# Minibinder design against a DUF6922 domain-containing protein

The target is a DUF6922 domain-containing protein from Patescibacteria bacterium.

Target sequence: MNVVPSKFQPLFPSSNIQNLDIQGDKNYIIQTLLKNSTLDGWKWMLETYSNEDVSAVLKTSRLLTPKDVYFWGLFLHVPQSEILCLNKDLQKTPKTSWVY

Starting binder: MSPAEKIKKAYERALEEFGSEELAVGVAALALLDAVDEDEELVDEVLEEIKREDKRIYRLLKAAREILKEKKGEVTVEELWKEVKERIKEEEEQ

A model of the two together, with the target as the first chain:
């Protein structure tokens, strides 16, 4: 069965990890771990997914903080210009609707 | 590039770009875990190579490794840095 190890359940407070598919839900799993994880959880992620898969999520995520993005950009050697949350030219529509 | 060189570079880049020992130790610790996957002899070799080039980075990463082993990796970067600082402070007081 292709599931996230049970020890990592606390890192997924909104999901039962027994229902997650490592391949089918990889972008959700990666984004969750990039945002908030222990070092052991990050080690598992890096062993499970390619750097290309992790970098793709890093580049497109709207949920990561600048600290998270800087850390992962350094670790994965991803230029800041390619990361959506750091480059407003890549963002077509600001989320201004909630300010009404 | 050797694992030790990669780890040292990650530490130095984080420190130079952001002035953050917390980030630097975190990035370097993750790189160490990624490079040497459960081979204690290989971890020891990497740390000894780092020690020959930079004793401060060595002391920080040795402490981080010990903490990660004790907690089985169940620490965040912030928690790891706090405990690393405490261990280094204790060593300086001896």
């Amino acid at each position: 069965m292709n599931v996230v190890p049970s020890k990592f359940q606390p890192l997924f407070p909104s999901s039962n990890i027994q229902n997650l598919d490592i391949q089918g839900d990889k972008n959700y799993i990666i984004q969750t771990l990039l945002k908030n994880s222990t070092l052991d959880g990050w080690k598992w992620m890096l062993e499970t997914y390619s750097n290309e898969d992790v970098s793709a999520v890093l580049k497109t995520s709207r949920l990561l903080t600048p600290k998270d993005v800087y850390f992962w950009g350094l670790f994965l050697h991803v230029p800041q210009s390619e990361i959506l949350c750091l480059n407003k030219d890549l963002q077509k529509t600001p989320k201004t609707s909630w300010v009404y | 590039m050797s694992p030790a060189e990669k780890i040292k570079k990650a530490y130095e880049r984080a420190l130079e770009e952001f002035g953050s020992e917390e980030l630097a130790v975190g990035v370097a610790a993750l790189a160490l875990l990624d490079a040497v996957d459960e081979d204690e002899e290989l971890v020891d070799e990497v740390l000894e190579e780092i020690k020959r080039e930079d004793k401060r980075i060595y002391r920080l990463l040795k402490a981080a490794r010990e903490i990660l082993k004790e907690k089985k990796g169940e620490v965040t970067v912030e928690e790891l840095w706090k405990e690393v600082k405490e261990r280094i402070k204790e060593e300086e007081e001896q």

All structures and binding outcomes here are computed predictions, not measurements.

## Helix 2 and the surrounding contacts

Trial 1 makes the binder mutation L30Q, and the predicted bond with the target is far weaker than in the starting design. L30, on helix 2, sits among the target's L39, W42, L46, F71, W72 and F75. Glutamine probably fails to place the binder reliably because its polar amide is poorly satisfied in this hydrophobic pocket.

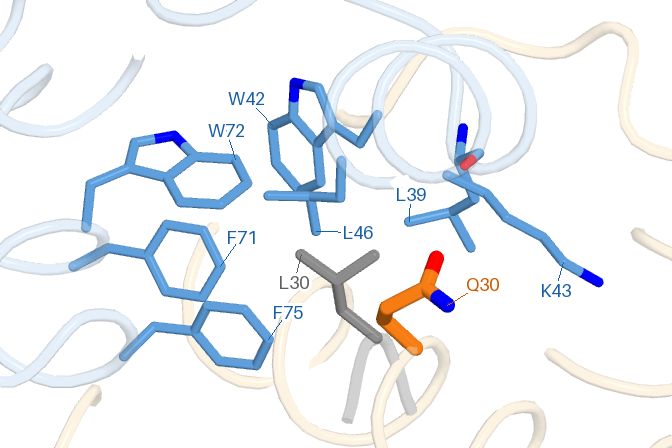
Binder mutation L30Q, old side chain gray and new orange, with target residues including W42, F71 and F75 in blue. Only one of the repeated predictions is pictured each time, with dashes for its possible hydrogen bonds; some don't hold up in repeat predictions, and the text doesn't count them.

With E38Q and L68N in trial 2, the binder is predicted to fall far short of the working design, still the starting sequence. Its loop residue E38 has no lasting target contact, while L68 on helix 4 rests against target L39. The variant's placement is uncertain. Losing that nonpolar contact is a plausible cause, though the mutations are not separated.

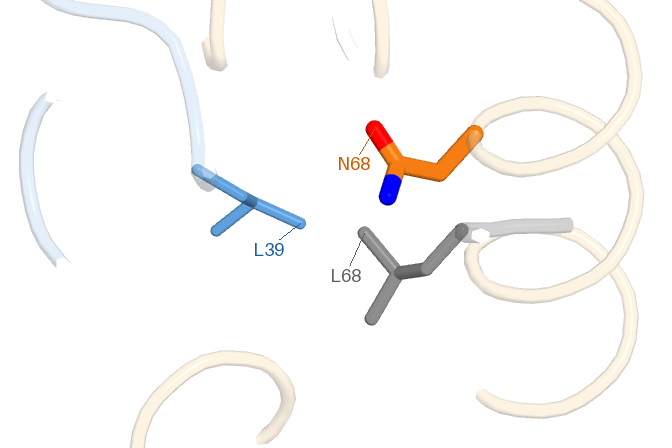
L68N beside target L39.

If G26P and L80I are made, as in trial 3, binding is expected to be much poorer. Binder G26 on helix 2 only grazes target F71, and L80 on helix 5 grazes target L39. No dependable complex emerges. Proline could distort helix 2, and β-branched isoleucine could fit helix 5 less well.

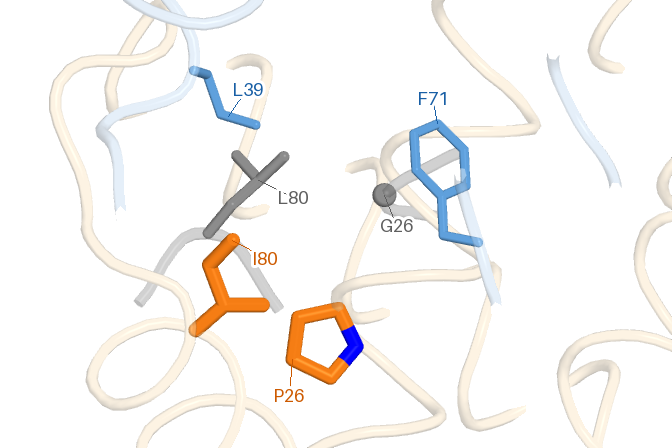
G26P and L80I with target F71 and L39.

Trial 4 pairs E38W with T76S, and predicted binding strength is far lower than for the working design. Both binder positions lie in loops: E38 has no consistent partner, and T76 brushes target S37 and T38. These sparse contacts do not explain why the variant lacks a settled binding position.

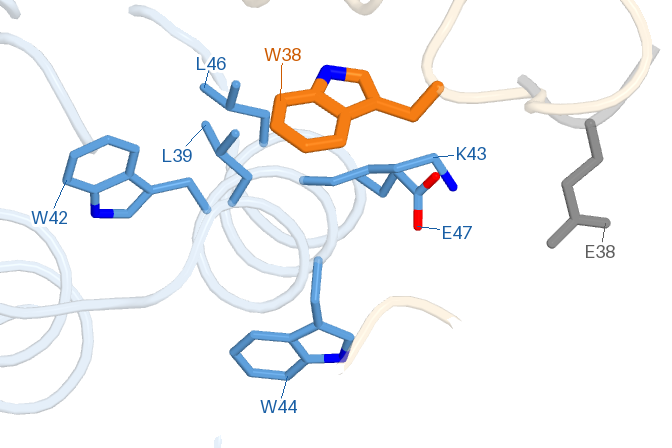
E38W, laid onto the earlier design's pose, with target residues including K43, W44 and E47.

## The rim and the aromatic patch

The E74T variant of trial 5 is predicted to bind less avidly than the working design. Binder loop residue E74 lightly touches target K7, T38 and D40, and threonine keeps only the T38 and D40 contacts. Elsewhere, binder D37 no longer sits near the like-charged target E47, which ought to help. Losing an acid near K7 may matter, but the contacts give no clear explanation.

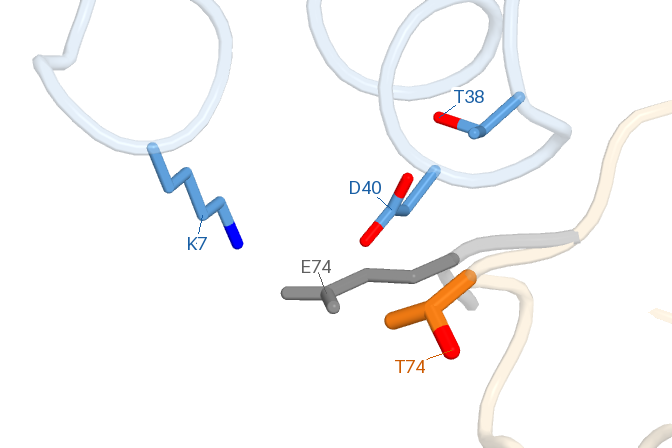
E74T with target K7, T38 and D40.

In trial 6, L23S gives a weaker predicted bond with the target. Binder L23 on helix 2 lies against target F71, and with serine the binder has no well-defined position. The small hydroxyl side chain presumably cannot replace leucine's cover over the ring.

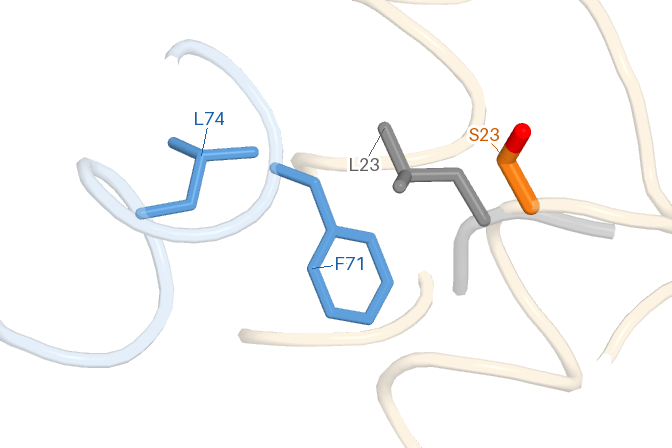
L23S near target F71 and L74.

Carrying R13E and L33V, the binder of trial 7 is expected to underperform the working design. Its R13 on helix 1 leans on target L74, and L33 on helix 2 meets target L39 and K43. Both replacements are shorter, and one reverses a charge. Either could account for the uncertain docking.

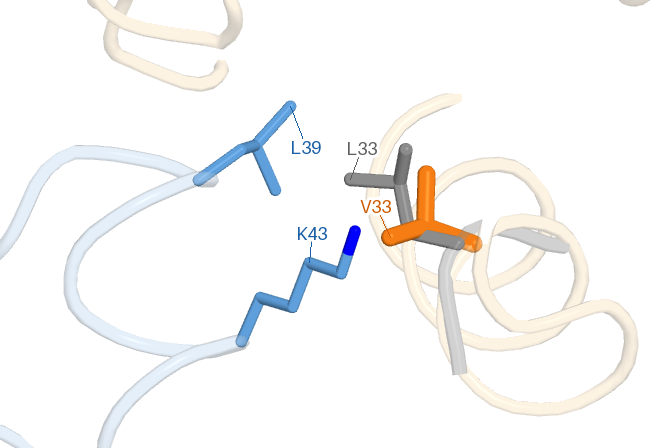
L33V with target L39 and K43.

If L30Y and L33S are combined, as in trial 8, binding is predicted to be far poorer. No reliable arrangement is found. Tyrosine brings bulk and a hydroxyl to the pocket that binder L30 fills, while serine removes nonpolar surface facing target L39 and K43. Both are plausible liabilities.

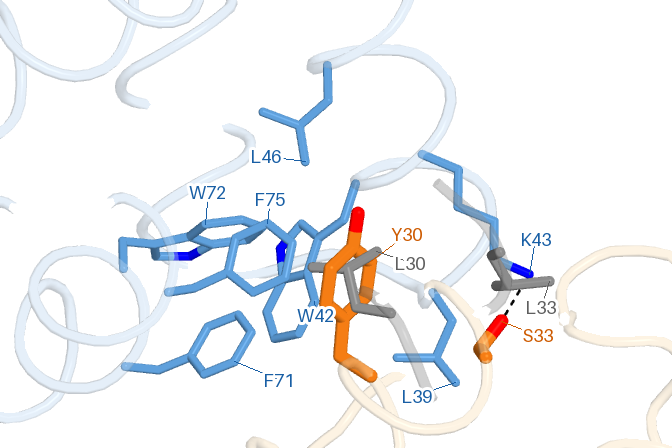
L30Y and L33S with target residues including L39, W42, K43 and F75.

For E22H with L80I, in trial 9, modelled binding strength is much lower than for the working design. Binder E22 on helix 2 forms a salt bridge with target K67, which a mostly neutral histidine is unlikely to preserve, and the variant cannot be placed with confidence. L80I also appears in trial 3, so the salt bridge cannot take the blame alone.

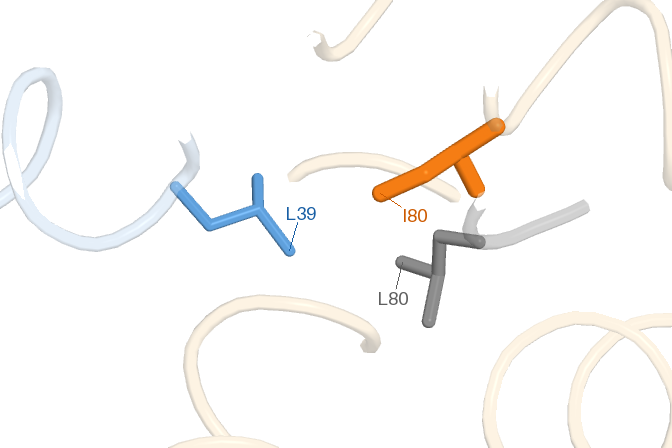
L80I beside target L39.

The V75L and V77F variant of trial 10 is expected to bind much less avidly. Binder loop residue V75 makes a backbone hydrogen bond with target L39, and V77 on helix 5 nestles against target W42 and F71. The variant's position is unresolved. Larger side chains may crowd the close approach that backbone pairing needs.

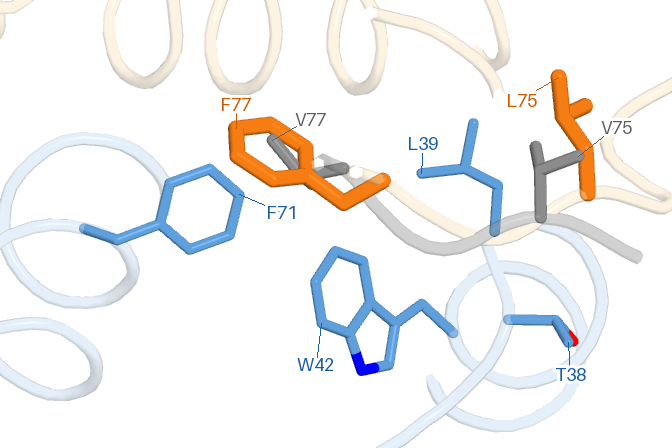
V75L and V77F with target T38, L39, W42 and F71.

In trial 11, F18I with V27K leaves the predicted bond far weaker than in the working design. Binder F18 on helix 1 covers target Y70 and L74, and V27 on helix 2 contacts target F71 and F75. The complex is again ill-defined, perhaps from losing an aromatic ring, from putting a charge against phenylalanines, or both.

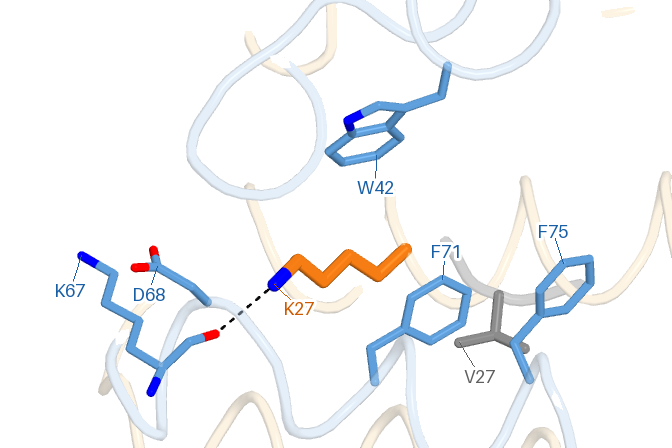
V27K with target residues including K67, F71 and F75.

## The target's F71 backbone and K43 face

With V27Q and G73M in trial 12, the binder is predicted to outperform the working design by a wide margin. Binder Q27 keeps valine's contacts with target F71 and F75, reaches L74, and hydrogen-bonds to the F71 backbone. Unlike lysine, it offers a neutral polar tip, which probably suits this spot.

In the loop, binder M73 keeps glycine's backbone hydrogen bond to target D40, adds one to L39, and lays its side chain against L39, D40 and K43. Binder E17 gains a hydrogen bond to target Q80, while binder R13, L23 and L33 lose their contacts with target L74, F71 and K43, respectively. This trial cannot divide the credit, and both mutations enter the working design.

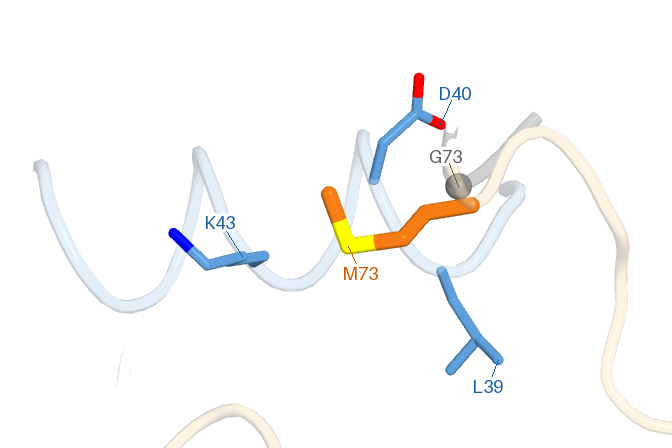
G73M with target L39, D40 and K43.

If D34L is added, as in trial 13, binding is expected to be better. Binder D34 on helix 2 only skims target F75, whereas leucine settles against K43, L46 and F75. Replacing a charge with a hydrocarbon apparently extends the hydrophobic core, and the gain comes even though binder E17 loses its bond to target Q80. D34L is carried forward.

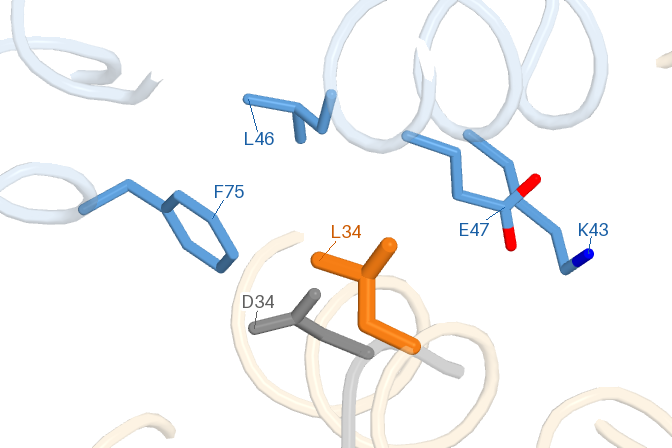
D34L with target K43, L46, E47 and F75.

Trial 14 combines V43S with M73G, and predicted binding strength is higher than for the working design. Binder position 43, on helix 3, has no regular target contact as either residue. The restored G73 gives up methionine's side-chain contacts with target D40 and K43 but keeps the backbone bonds to L39 and D40, and binder L80 now sits against target L39.

The contacts do not settle which mutation helps. Methionine appears dispensable, however, which points toward Q27 as the lasting benefit of trial 12. The working design now carries V27Q, D34L and V43S.

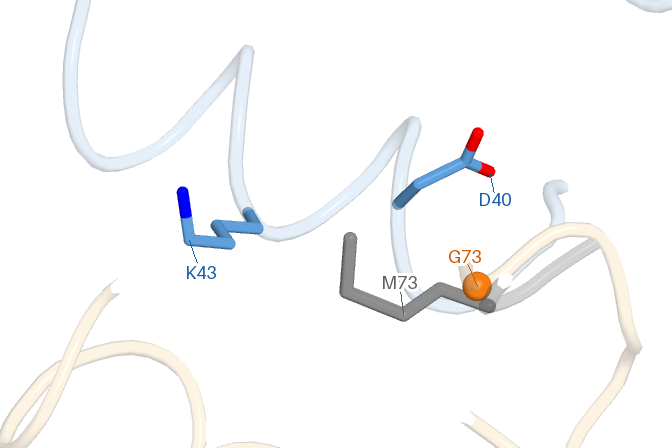
M73G with target D40 and K43.

## Helix 2 side chains and the loop beside target D40

The R13K and Q27L variant of trial 15 is predicted to bind far less avidly than the working design. Binder K13 only just reaches target L74, which arginine lies against in this background. Binder L27 contacts target F71, L74 and F75 but cannot hydrogen-bond to the F71 backbone. The result suggests that this bond is worth more than extra hydrophobic contact, although R13K may share responsibility.

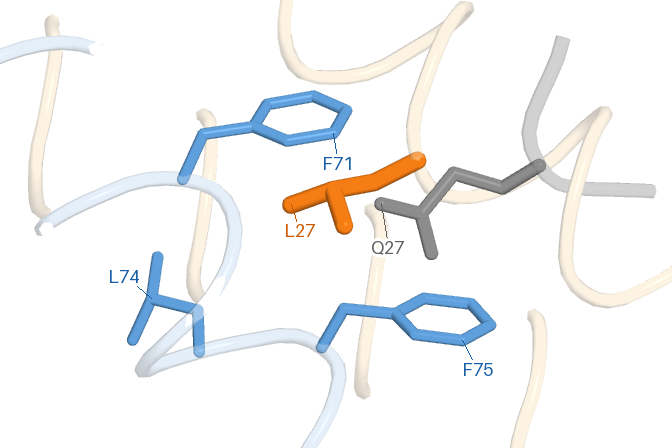
Q27L with target F71, L74 and F75.

In trial 16, L33Y weakens the predicted bond with the target. Binder L33 now contacts only target L39, and tyrosine adds D40 and K43. However, binder L30 loses target L39 and L46, and binder R13 loses target L74. The larger ring seems to buy contacts at the edge by unseating the core.

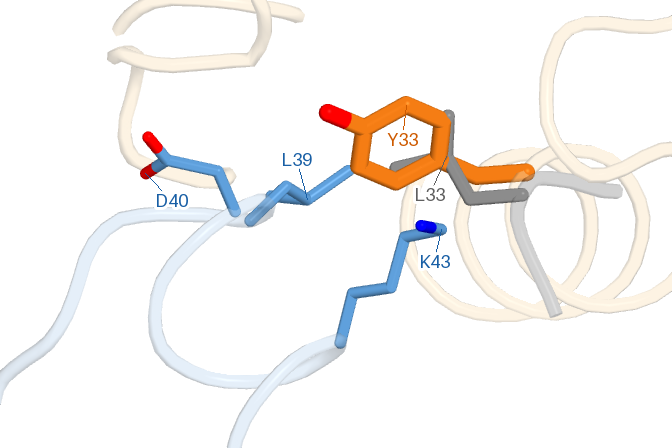
L33Y with target L39, D40 and K43.

With L30N and L34I in trial 17, the binder is expected to underperform the working design badly. Binder N30 keeps target W42 and picks up F71, but gives up L39, L46, W72 and F75. Binder I34 retains target L46 and F75 but loses K43. Binder Q27 also parts from target F75, and binder L80 from target L39. A polar residue in the pocket is the likely problem, as in trial 1, though isoleucine may contribute.

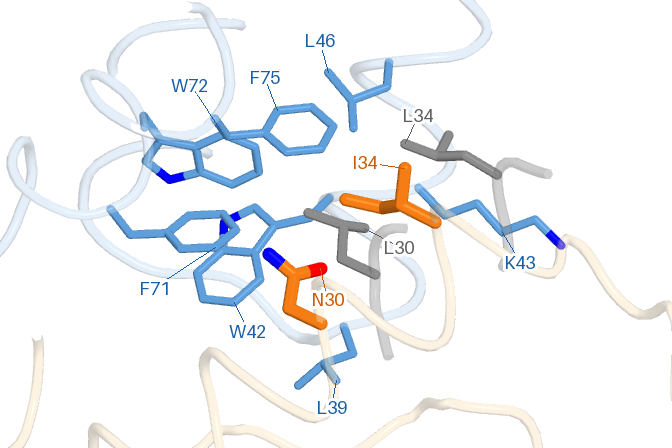
L30N and L34I with target residues including W42, K43, L46 and F75.

If E74D and L80M are made, as in trial 18, binding is expected to be comparable. Binder E74 sits near the like-charged target D40, while the shorter aspartate only brushes T38 and D40. Binder M80 loses leucine's contact with target L39, which binder V77 picks up. These small changes may offset one another, and the working design is unchanged.

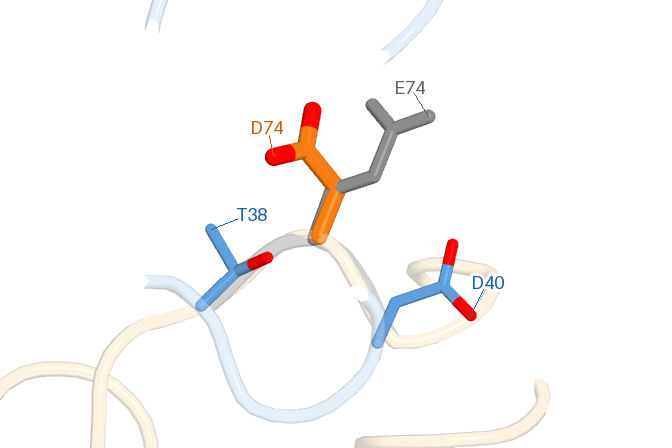
E74D with target T38 and D40.

## The complete interface

The best design overall is that of trial 14, with V27Q, D34L and V43S. Its interface is modelled with confidence, and it is predicted to bind far better than the starting design.

Final binder: MSPAEKIKKAYERALEEFGSEELAVGQAALALLLAVDEDEELSDEVLEEIKREDKRIYRLLKAAREILKEKKGEVTVEELWKEVKERIKEEEEQ

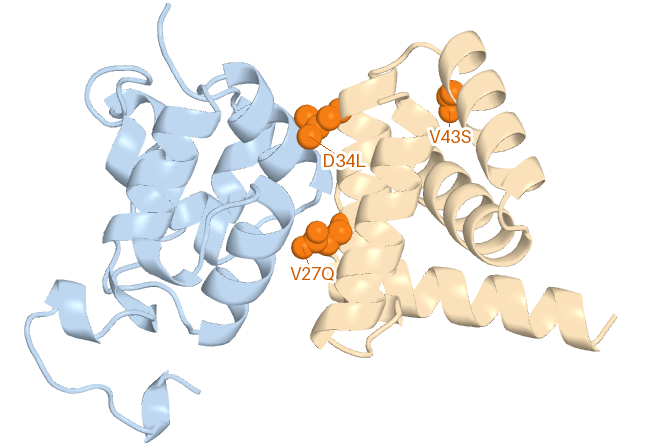
The whole final complex, with the target pale blue, the binder pale orange and side chains that differ from the start as orange spheres.

The predictions favor a binder whose helix 2 fills the target's hydrophobic patch with leucines. Binder L30 occupies the pocket formed by target L39, W42, L46, W72 and F75, and binder L34 extends that cover across target K43, L46 and F75. Binder L23 and L33 flank them, against target F71 and L39. At binder position 27, the preferred residue is glutamine, which lies along the aromatic rings and hydrogen-bonds to the target's F71 backbone.

Around this core, the favored design keeps binder F18 over target Y70, F71 and L74, binder R13 against target L74, and a salt bridge from binder D37 to target K43. Binder G73 and V75 pair with the target's backbone at L39 and D40, supported by nonpolar L68, V77 and L80. Evidence for these outer positions comes from paired mutations or from the modelled contacts alone.

The predictions argue against polar residues at binder position 30, serine at 23, aspartate at 34, tyrosine at 33 and threonine at 74. With less certainty, they also disfavor lysine or leucine at 27, proline at 26, isoleucine at 80 and extra bulk at 75 and 77. Added contacts are favored only while the central leucine and the backbone hydrogen bonds stay in place.